The starting design is an 87-residue minibinder modelled against a ribosomal protein eL8/eL30/eS12/Gadd45 domain-containing protein from an Acholeplasmataceae bacterium. All structures and binding effects are computed rather than measured, and may be mistaken.

Target sequence, possibly a single domain of the protein: MRGVLGLIQRARKLTTGTDLVINGLQKQEVYLVLVSSDASKNTKKKITDKANYYGVNILEIDDYLLNQSIGKMNVKVCGITDEGFANLLVSKKGM

Starting binder sequence: NNNSNGNSLYPLSTRKDPALERIEHLIRLARKFGASEEFLRRAYDLRAKLARVKTDVELAEVNREAAELFRELFKEFPAAADVPPDQ

The predicted pose of the binder on its target:
Amino acid sequence: MRGVLGLIQRARKLTTGTDLVINGLQKQEVYLVLVSSDASKNTKKKITDKANYYGVNILEIDDYLLNQSIGKMNVKVCGITDEGFANLLVSKKGM
Amino acid sequence: NNNSNGNSLYPLSTRKDPALERIEHLIRLARKFGASEEFLRRAYDLRAKLARVKTDVELAEVNREAAELFRELFKEFPAAADVPPDQ
């Protein structure tokens, strides 16, 4: 459940925060973006535009689920920095 | 998901514009930092492949190939990773 995201966090294969995720996208280190359902419209637009530019998938995730899964509070944007984990998350969403 | 590739009636061509801009940035960086002729040929071939893309699957493949070329470039020329796309 939250188990896959928790595992990714413990493996240190994610980064959090809009600016760090954008930097990771620029460096080709982020393979999937997760954006909280509670992120502001401006934040969602900014990160969606960047993900589209870099050709990286973006998924909206429930705010409580995201933060509980990674043991944090108030994280609105997260980037998965491992290709295998990113692919696993995408496949579990039925894509 | 739908926010990134627009799976409805919106045309693939709208999503190809950012991909083209990114490959052009790759080519500019490769020239600026002096990448080999072989690397430049691969980047130009990828740009030509993008022009022939007709499906979401093909676009995703081009995007993945572009990311690999960027990583190769950044491995050889780390400073290239600090140059943002031109605006």
């Amino acid at each position: 459940m939250r188990g896959v995201l928790g595992l990714i966090q413990r493996a240190r294969k994610l980064t959090t925060g809009t600016d760090l995720v954008i930097n990771g996208l620029q460096k080709q280190e982020v393979y999937l973006v997760l954006v909280s359902s509670d992120a502001s419209k401006n934040t969602k637009k900014k990160i969606t535009d960047k993900a589209n530019y870099y050709g990286v998938n973006i998924l909206e995730i429930d705010d409580y689920l995201l933060n509980q899964s990674i043991g944090k509070m108030n994280v609105k944007v997260c980037g998965i920095t491992d290709e295998g984990f990113a692919n696993l998350l995408v496949s579990k969403k039925g894509m | 998901n739908n926010n990134s590739n627009g799976n409805s009636l919106y045309p693939l061509s709208t999503r190809k514009d950012p991909a083209l801009e990114r490959i052009e940035h790759l080519i500019r960086l490769a020239r600026k930092f002096g990448a080999s002729e072989e690397f430049l040929r691969r980047a130009y071939d990828l740009r030509a492949k993008l022009a022939r893309v007709k499906t979401d699957v093909e676009l995703a493949e081009v995007n993945r190939e572009a990311a690999e070329l960027f990583r190769e470039l950044f491995k050889e020329f780390p400073a290239a990773a600090d140059v943002p796309p031109d605006q």

The binder sits across two neighbouring patches of the target. From its first helix, P18 rests on target Y53, while R22 lies against target Y53 and Y54 and hydrogen-bonds to Q28 and the Y54 backbone. From its third helix, N63 meets target G55, F70 meets Q28 and F74 meets K27. Binder R71 lies along target Q28 and Y31, hydrogen-bonding to Y31 and the Q28 backbone. Near the C-terminus, the backbone of binder A81 bonds to target Q26, and binder P85 leans on target Y53.

Each step makes one or more swaps in the working design, the best binder so far.

## Step 1: A67→N and P84→Y

Binder A67, in the third helix, grazes target Q28, and P84, in the C-terminal loop, grazes target Q26. If both swaps are applied, binding is predicted to go down. The variant cannot be placed reliably on the target, and neither swap can be blamed alone. The starting design stays.

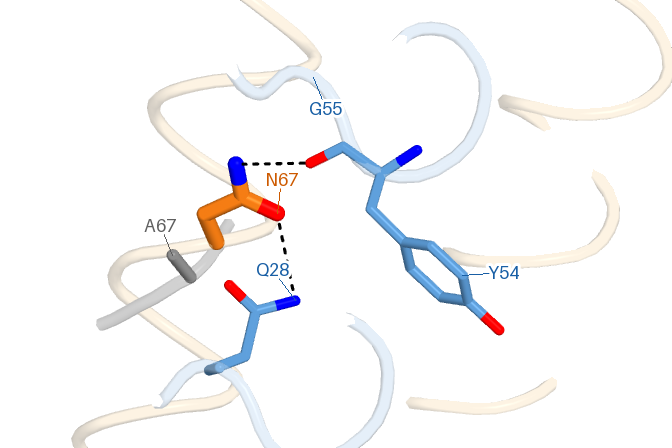
A67→N near target Q28, Y54 and G55, with the old side chain gray, the new one orange and target residues blue. In every panel, a dashed line is a polar contact in that particular model; the discussion ignores those that don't recur across predictions.

## Step 2: N1→Y

The binder's first residue makes only glancing contact with target M95. Tyrosine here leaves predicted binding about as it is. It brushes target K44 and E60 instead, probably trading one marginal contact for another, and is not kept.

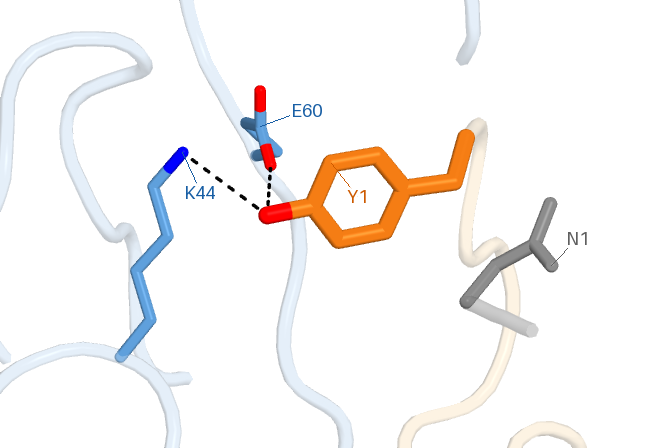
N1→Y with target K44 and E60.

## Step 3: N1→S and A67→V

Binder N1 and A67 only skim target M95 and Q28, respectively. The pair rates as a predicted loser for binding and is dropped. No dependable pose emerges, so the contacts offer no explanation.

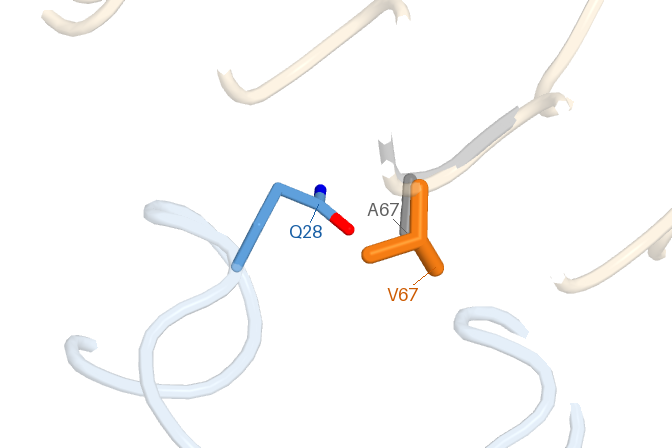
A67→V beside target Q28.

## Step 4: A67→R

Binder A67, which scarcely reaches target Q28, becomes a long, positively charged residue. With this swap, binding is expected to go up, and R67 enters the working design.

The arginine hydrogen-bonds to the backbone of target Q28 and V30 and lies against Y31. The pose shifts, and binder R22 gains a bond to the target Y53 backbone. Arginine likely spans a gap that alanine cannot, bringing its hydrogen-bond donors to exposed carbonyls in the target loop.

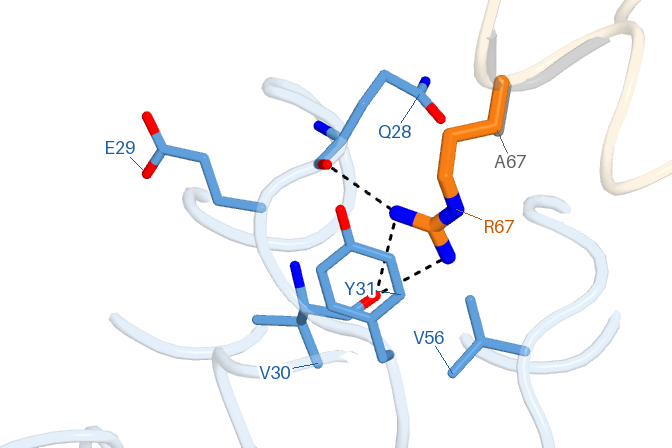
A67→R with target Q28, E29, V30 and Y31.

## Step 5: N2→R and F70→L

Binder N2, in the N-terminal loop, rests on target E60, and F70, in the third helix, on target Q28. Together the swaps weaken predicted binding and are discarded. R2 finds no lasting partner, L70 still meets Q28, and binder N7 picks up target N57. The cost could come from losing the E60 contact or from the smaller side chain at position 70.

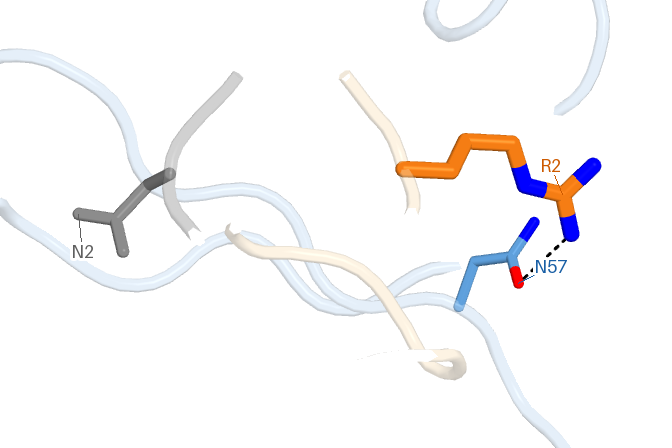
N2→R with target N57.

## Step 6: R71→F

In the working design, R71 of the third helix lies against target Q28 and bonds to its backbone. The prediction makes phenylalanine a loser for binding, so R71 stays. F71 keeps the packing but cannot form the hydrogen bond, and a new salt bridge from binder D82 to target K27 does not rescue the variant. The rigid ring may fit poorly against this loop.

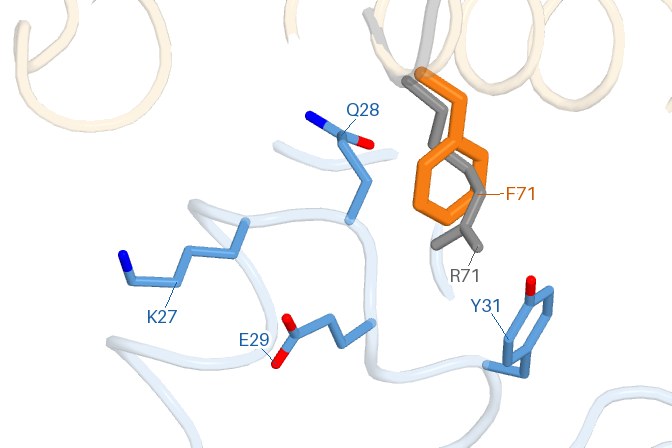
R71→F with target K27, Q28, E29 and Y31.

## Step 7: R22→Y

Binder R22, in the first helix, lies against target Y53 and Y54 and bonds to both their backbones and to Q28. If tyrosine replaces it, modelled binding falls sharply, and the swap is rejected. The variant has no trustworthy pose. A stiff ring with a lone hydroxyl probably cannot reproduce arginine's spread of hydrogen bonds.

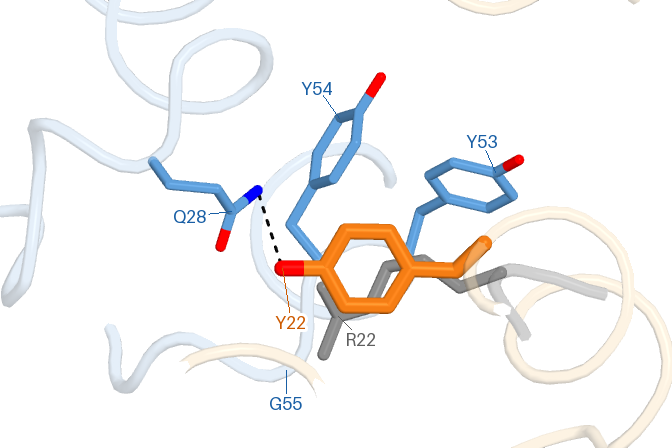
R22→Y with target Q28, Y53, Y54 and G55.

## Step 8: R71→L

Binder R71, packed against target Q28 and bonded to its backbone, becomes leucine. This swap strengthens predicted binding and is carried forward alongside R67.

L71 keeps the packing without the hydrogen bond, and binder R22 loses its bond to the target Y53 backbone, so the contacts alone do not explain the gain. Since phenylalanine also met Q28 yet fared worse, shape may matter more than hydrophobicity alone. Leucine is compact, suits a helix and may fit more easily beside binder R67.

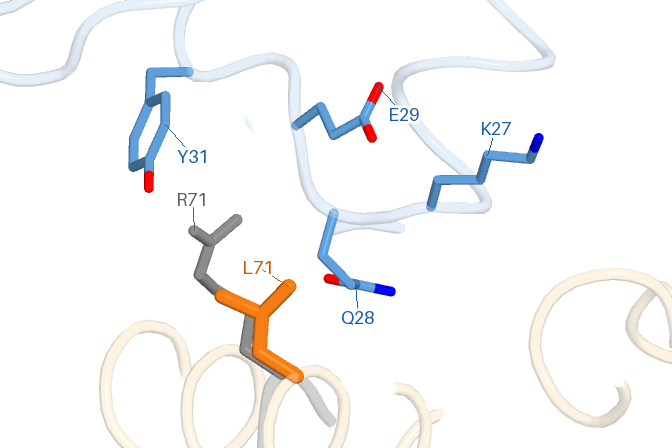
R71→L with target K27, Q28, E29 and Y31.

## Step 9: R15→E

Binder R15, in the first helix, lightly touches target N52. Reversing its charge counts as a predicted loss for binding and is not adopted. E15 holds no stable contact, the pose moves, and binder Y10 comes away from target N52. The harm may therefore be indirect, through how the binder is seated.

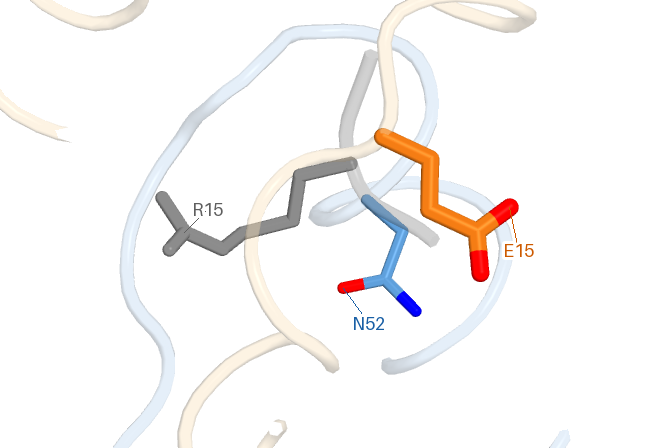
R15→E near target N52.

## Step 10: R67→M and P84→N

Binder R67 bonds to the backbone of target Q28 and V30 and lies against Q28 and Y31, while binder P84 grazes target Q26. If both are swapped, binding is predicted to drop steeply, so neither swap is kept. No reliable pose results. Methionine's lack of side-chain hydrogen-bond donors is a plausible cause, though the proline swap may contribute.

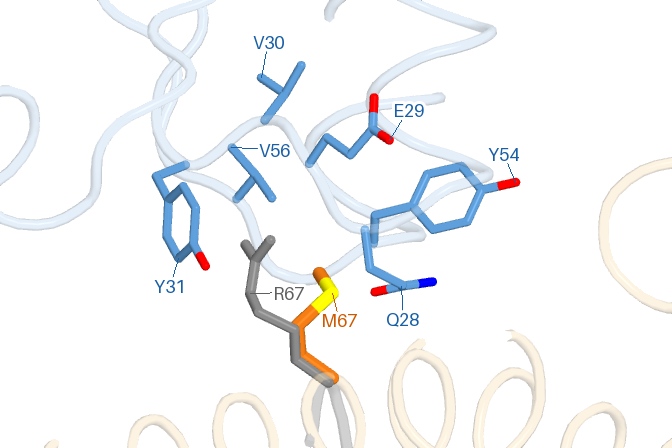
R67→M with target Q28, E29, V30 and Y31.

## Step 11: R67→A

Binder R67, which holds the target's Q28–V30 loop and Y31, reverts to its original alanine. The reversion greatly weakens computed binding, and R67 stays. The variant cannot be positioned with confidence. The starting design had alanine here too, but its R71 bonded to the target Q28 backbone; with L71 in place, the hold on that loop probably depends on R67.

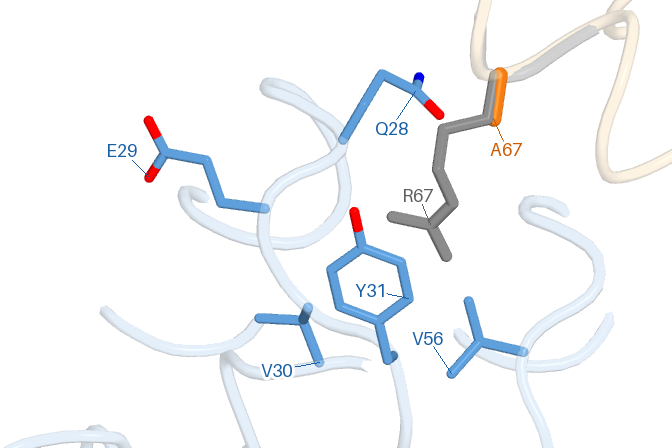
R67→A with target Q28, E29, V30 and Y31.

## Step 12: Y10→I and E21→R

Binder Y10, in the N-terminal loop, rests on target T48 and N52, and E21, in the first helix, just reaches target Y53. The pair is a predicted winner for binding, and both swaps join the working design.

I10 has no persistent target contact in this model, whereas R21 settles against Y53. Arginine often pairs well with aromatic rings, which could explain the gain, but neither swap is tested alone.

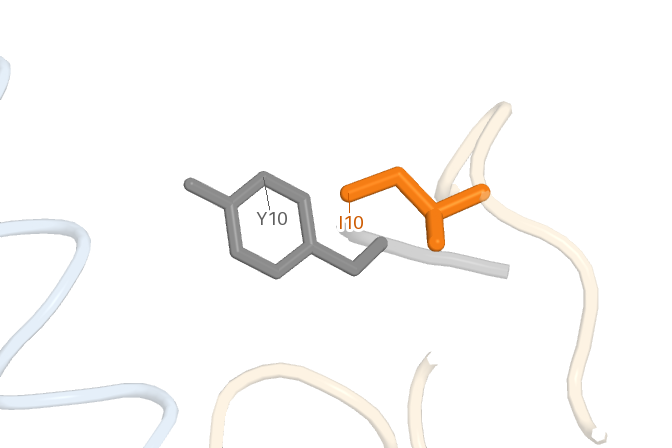
Y10→I, with no target residue near enough to be drawn.

## Step 13: N1→V and R22→V

Binder N1 now has no regular partner, while R22 lies on target Y53 and Y54 and bonds to Q28 and the Y54 backbone. If both become valine, expected binding goes far down, and the pair is discarded. The pose is too uncertain to read. Shortening R22 is the likelier cause, given step 7, although this step does not separate the swaps.

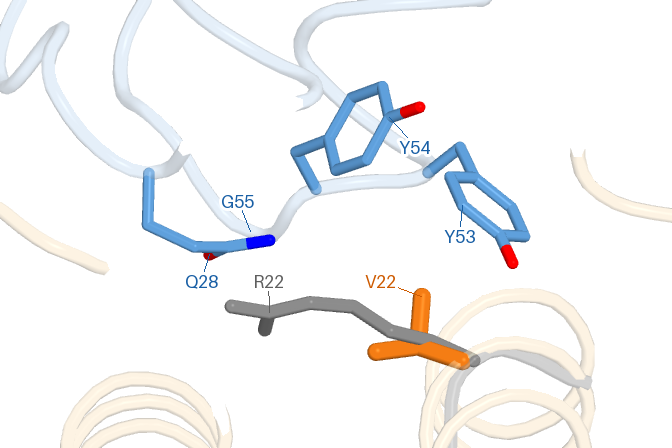
R22→V with target Q28, Y53, Y54 and G55.

## Step 14: S4→T

Binder S4, in the N-terminal loop, makes no sustained contact with the target. Threonine leaves modelled binding essentially unchanged and is not retained. It merely brushes target L59, apparently too lightly to matter.

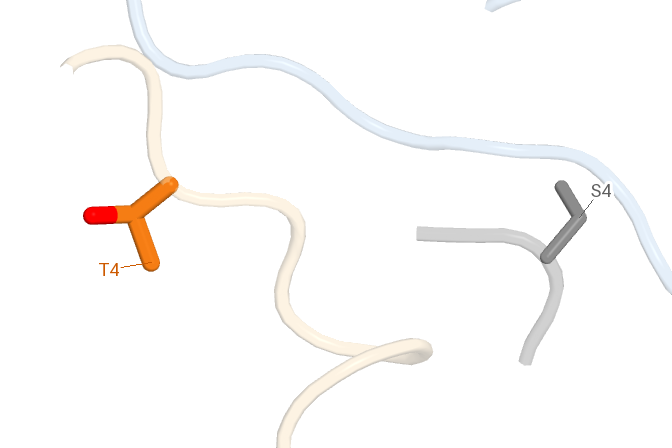
S4→T, with no target residue close enough to appear.

## Step 15: P84→R

Binder P84 sits at the edge of the interface, grazing target Q26. Arginine comes out a loser for predicted binding, so proline stays. R84 touches Q26 just as faintly, leaving the result unexplained by contacts. Proline's rigidity may help to position the neighbouring binder residues A81 and P85.

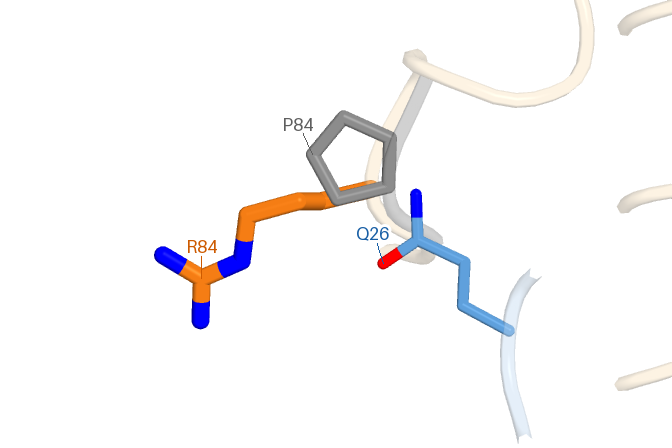
P84→R beside target Q26.

## Step 16: S4→L

Binder S4, still without a steady partner, takes a larger, hydrophobic side chain. With leucine here, binding is predicted to stay roughly flat, and the working design is unchanged. L4 only skims target E60. As with threonine, the position seems too peripheral to contribute much.

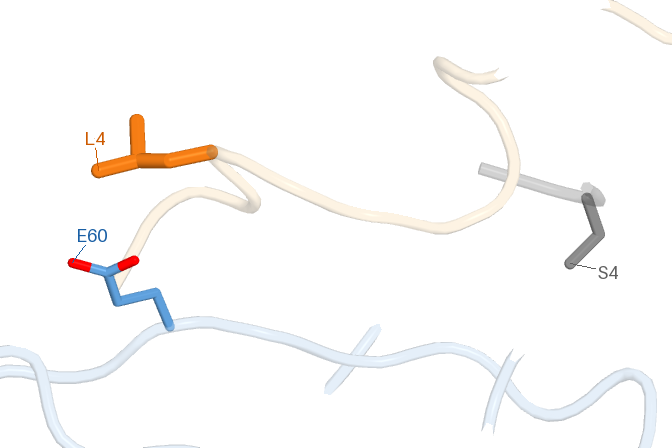
S4→L near target E60.

## Step 17: R22→Q

Glutamine replaces binder R22, which bonds to target Q28 and the Y54 backbone while lying against Y53 and Y54. The swap severely weakens predicted binding and is rejected. Q22 still meets both tyrosines but makes none of the hydrogen bonds. Packing alone thus appears insufficient, and the shorter, neutral side chain probably lacks the necessary reach or charge.

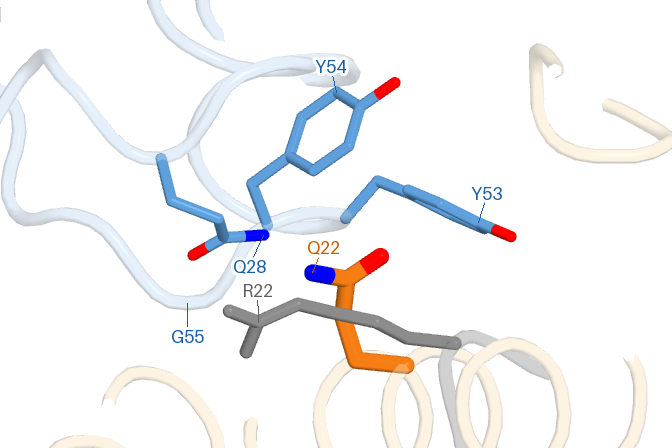
R22→Q with target Q28, Y53, Y54 and G55.

## Step 18: R67→Q

Glutamine replaces binder R67, which bonds to the backbone of target Q28 and V30 and rests on Q28 and Y31. This is a heavy loser for computed binding, and arginine remains. Q67 bonds to and rests on the same residues, so the contacts do not account for the drop. Charge may be the difference, since a cation generally bonds more strongly to carbonyls and the acidic target E29 is nearby.

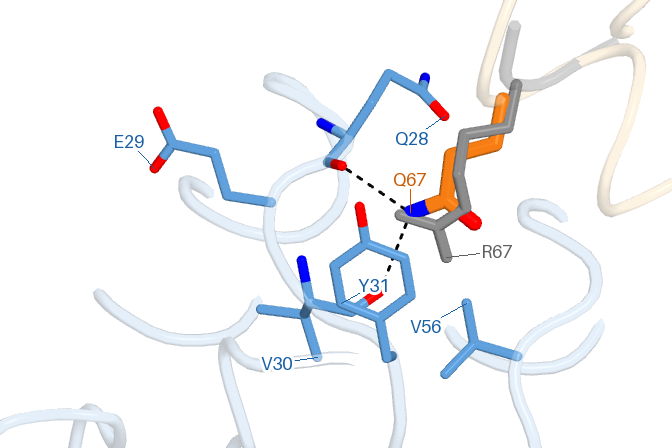
R67→Q with target Q28, E29, V30 and Y31.

## Step 19: P18→F

Binder P18, in the first helix, rests on target Y53. If phenylalanine takes its place, predicted binding goes up, and the swap is kept.

F18 covers target N52 as well as Y53. Binder R22 regains its bond to the target Y53 backbone but gives up those to Q28 and the Y54 backbone, and binder F74 loses a contact with target Q28. The broader aromatic surface likely helps, and removing a proline may also let the helix adjust.

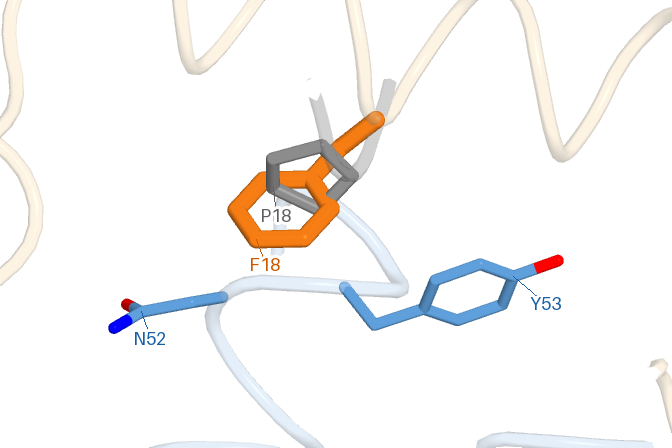
P18→F with target N52 and Y53.

## The final design

The best design overall comes from step 19 and carries Y10→I, P18→F, E21→R, A67→R and R71→L. It is predicted to bind far better than the starting design, and its interface is modelled with confidence.

Final binder sequence: NNNSNGNSLIPLSTRKDFALRRIEHLIRLARKFGASEEFLRRAYDLRAKLARVKTDVELAEVNREARELFLELFKEFPAAADVPPDQ

In this model, binder R64 forms a salt bridge with target E83. At the chain ends, binder N5 meets target N57, N7 bonds to the target V56 backbone, and Q87 rests on target Y53. Binder I10 now touches target N52, while R21 is not among the main contacts, so the source of the gain in step 12 remains open.

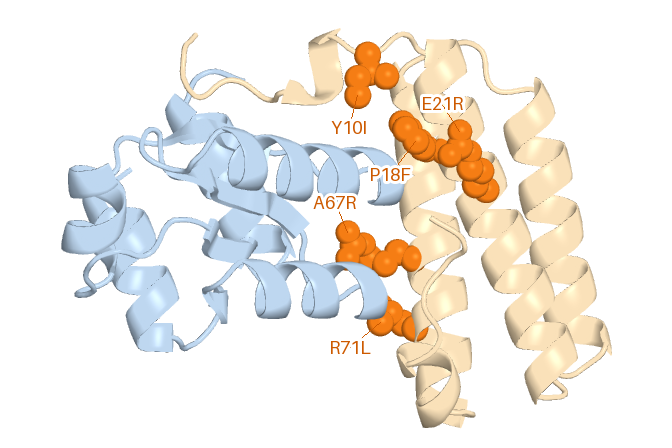
The final complex, with the target pale blue, the binder pale orange and side chains that differ from the start as orange spheres.

## What the target wants from a binder

The predictions favor an arginine anchor at each target patch. Binder R22 lies against target Y53 and Y54 and bonds to the backbone there, while binder R67 bonds to the backbone of target Q28 and V30 and rests on Y31. Every variant that replaces either arginine fares far worse, even when glutamine preserves some or all of the contacts.

Around these anchors, the models favor fitted hydrophobic packing: phenylalanine at binder position 18 over target N52 and Y53, and leucine, rather than phenylalanine or arginine, at position 71 against target Q28. Binder F70, F74, A81 and P85 keep their original contacts, and I10 and R21 are supported only as a pair.

The predictions argue against glutamate at binder position 15 and against replacing P84, although the original residues hardly touch the target. Single swaps at binder positions 1 and 4 make little predicted difference, so the priority is to preserve both arginines and refine the packing beside them.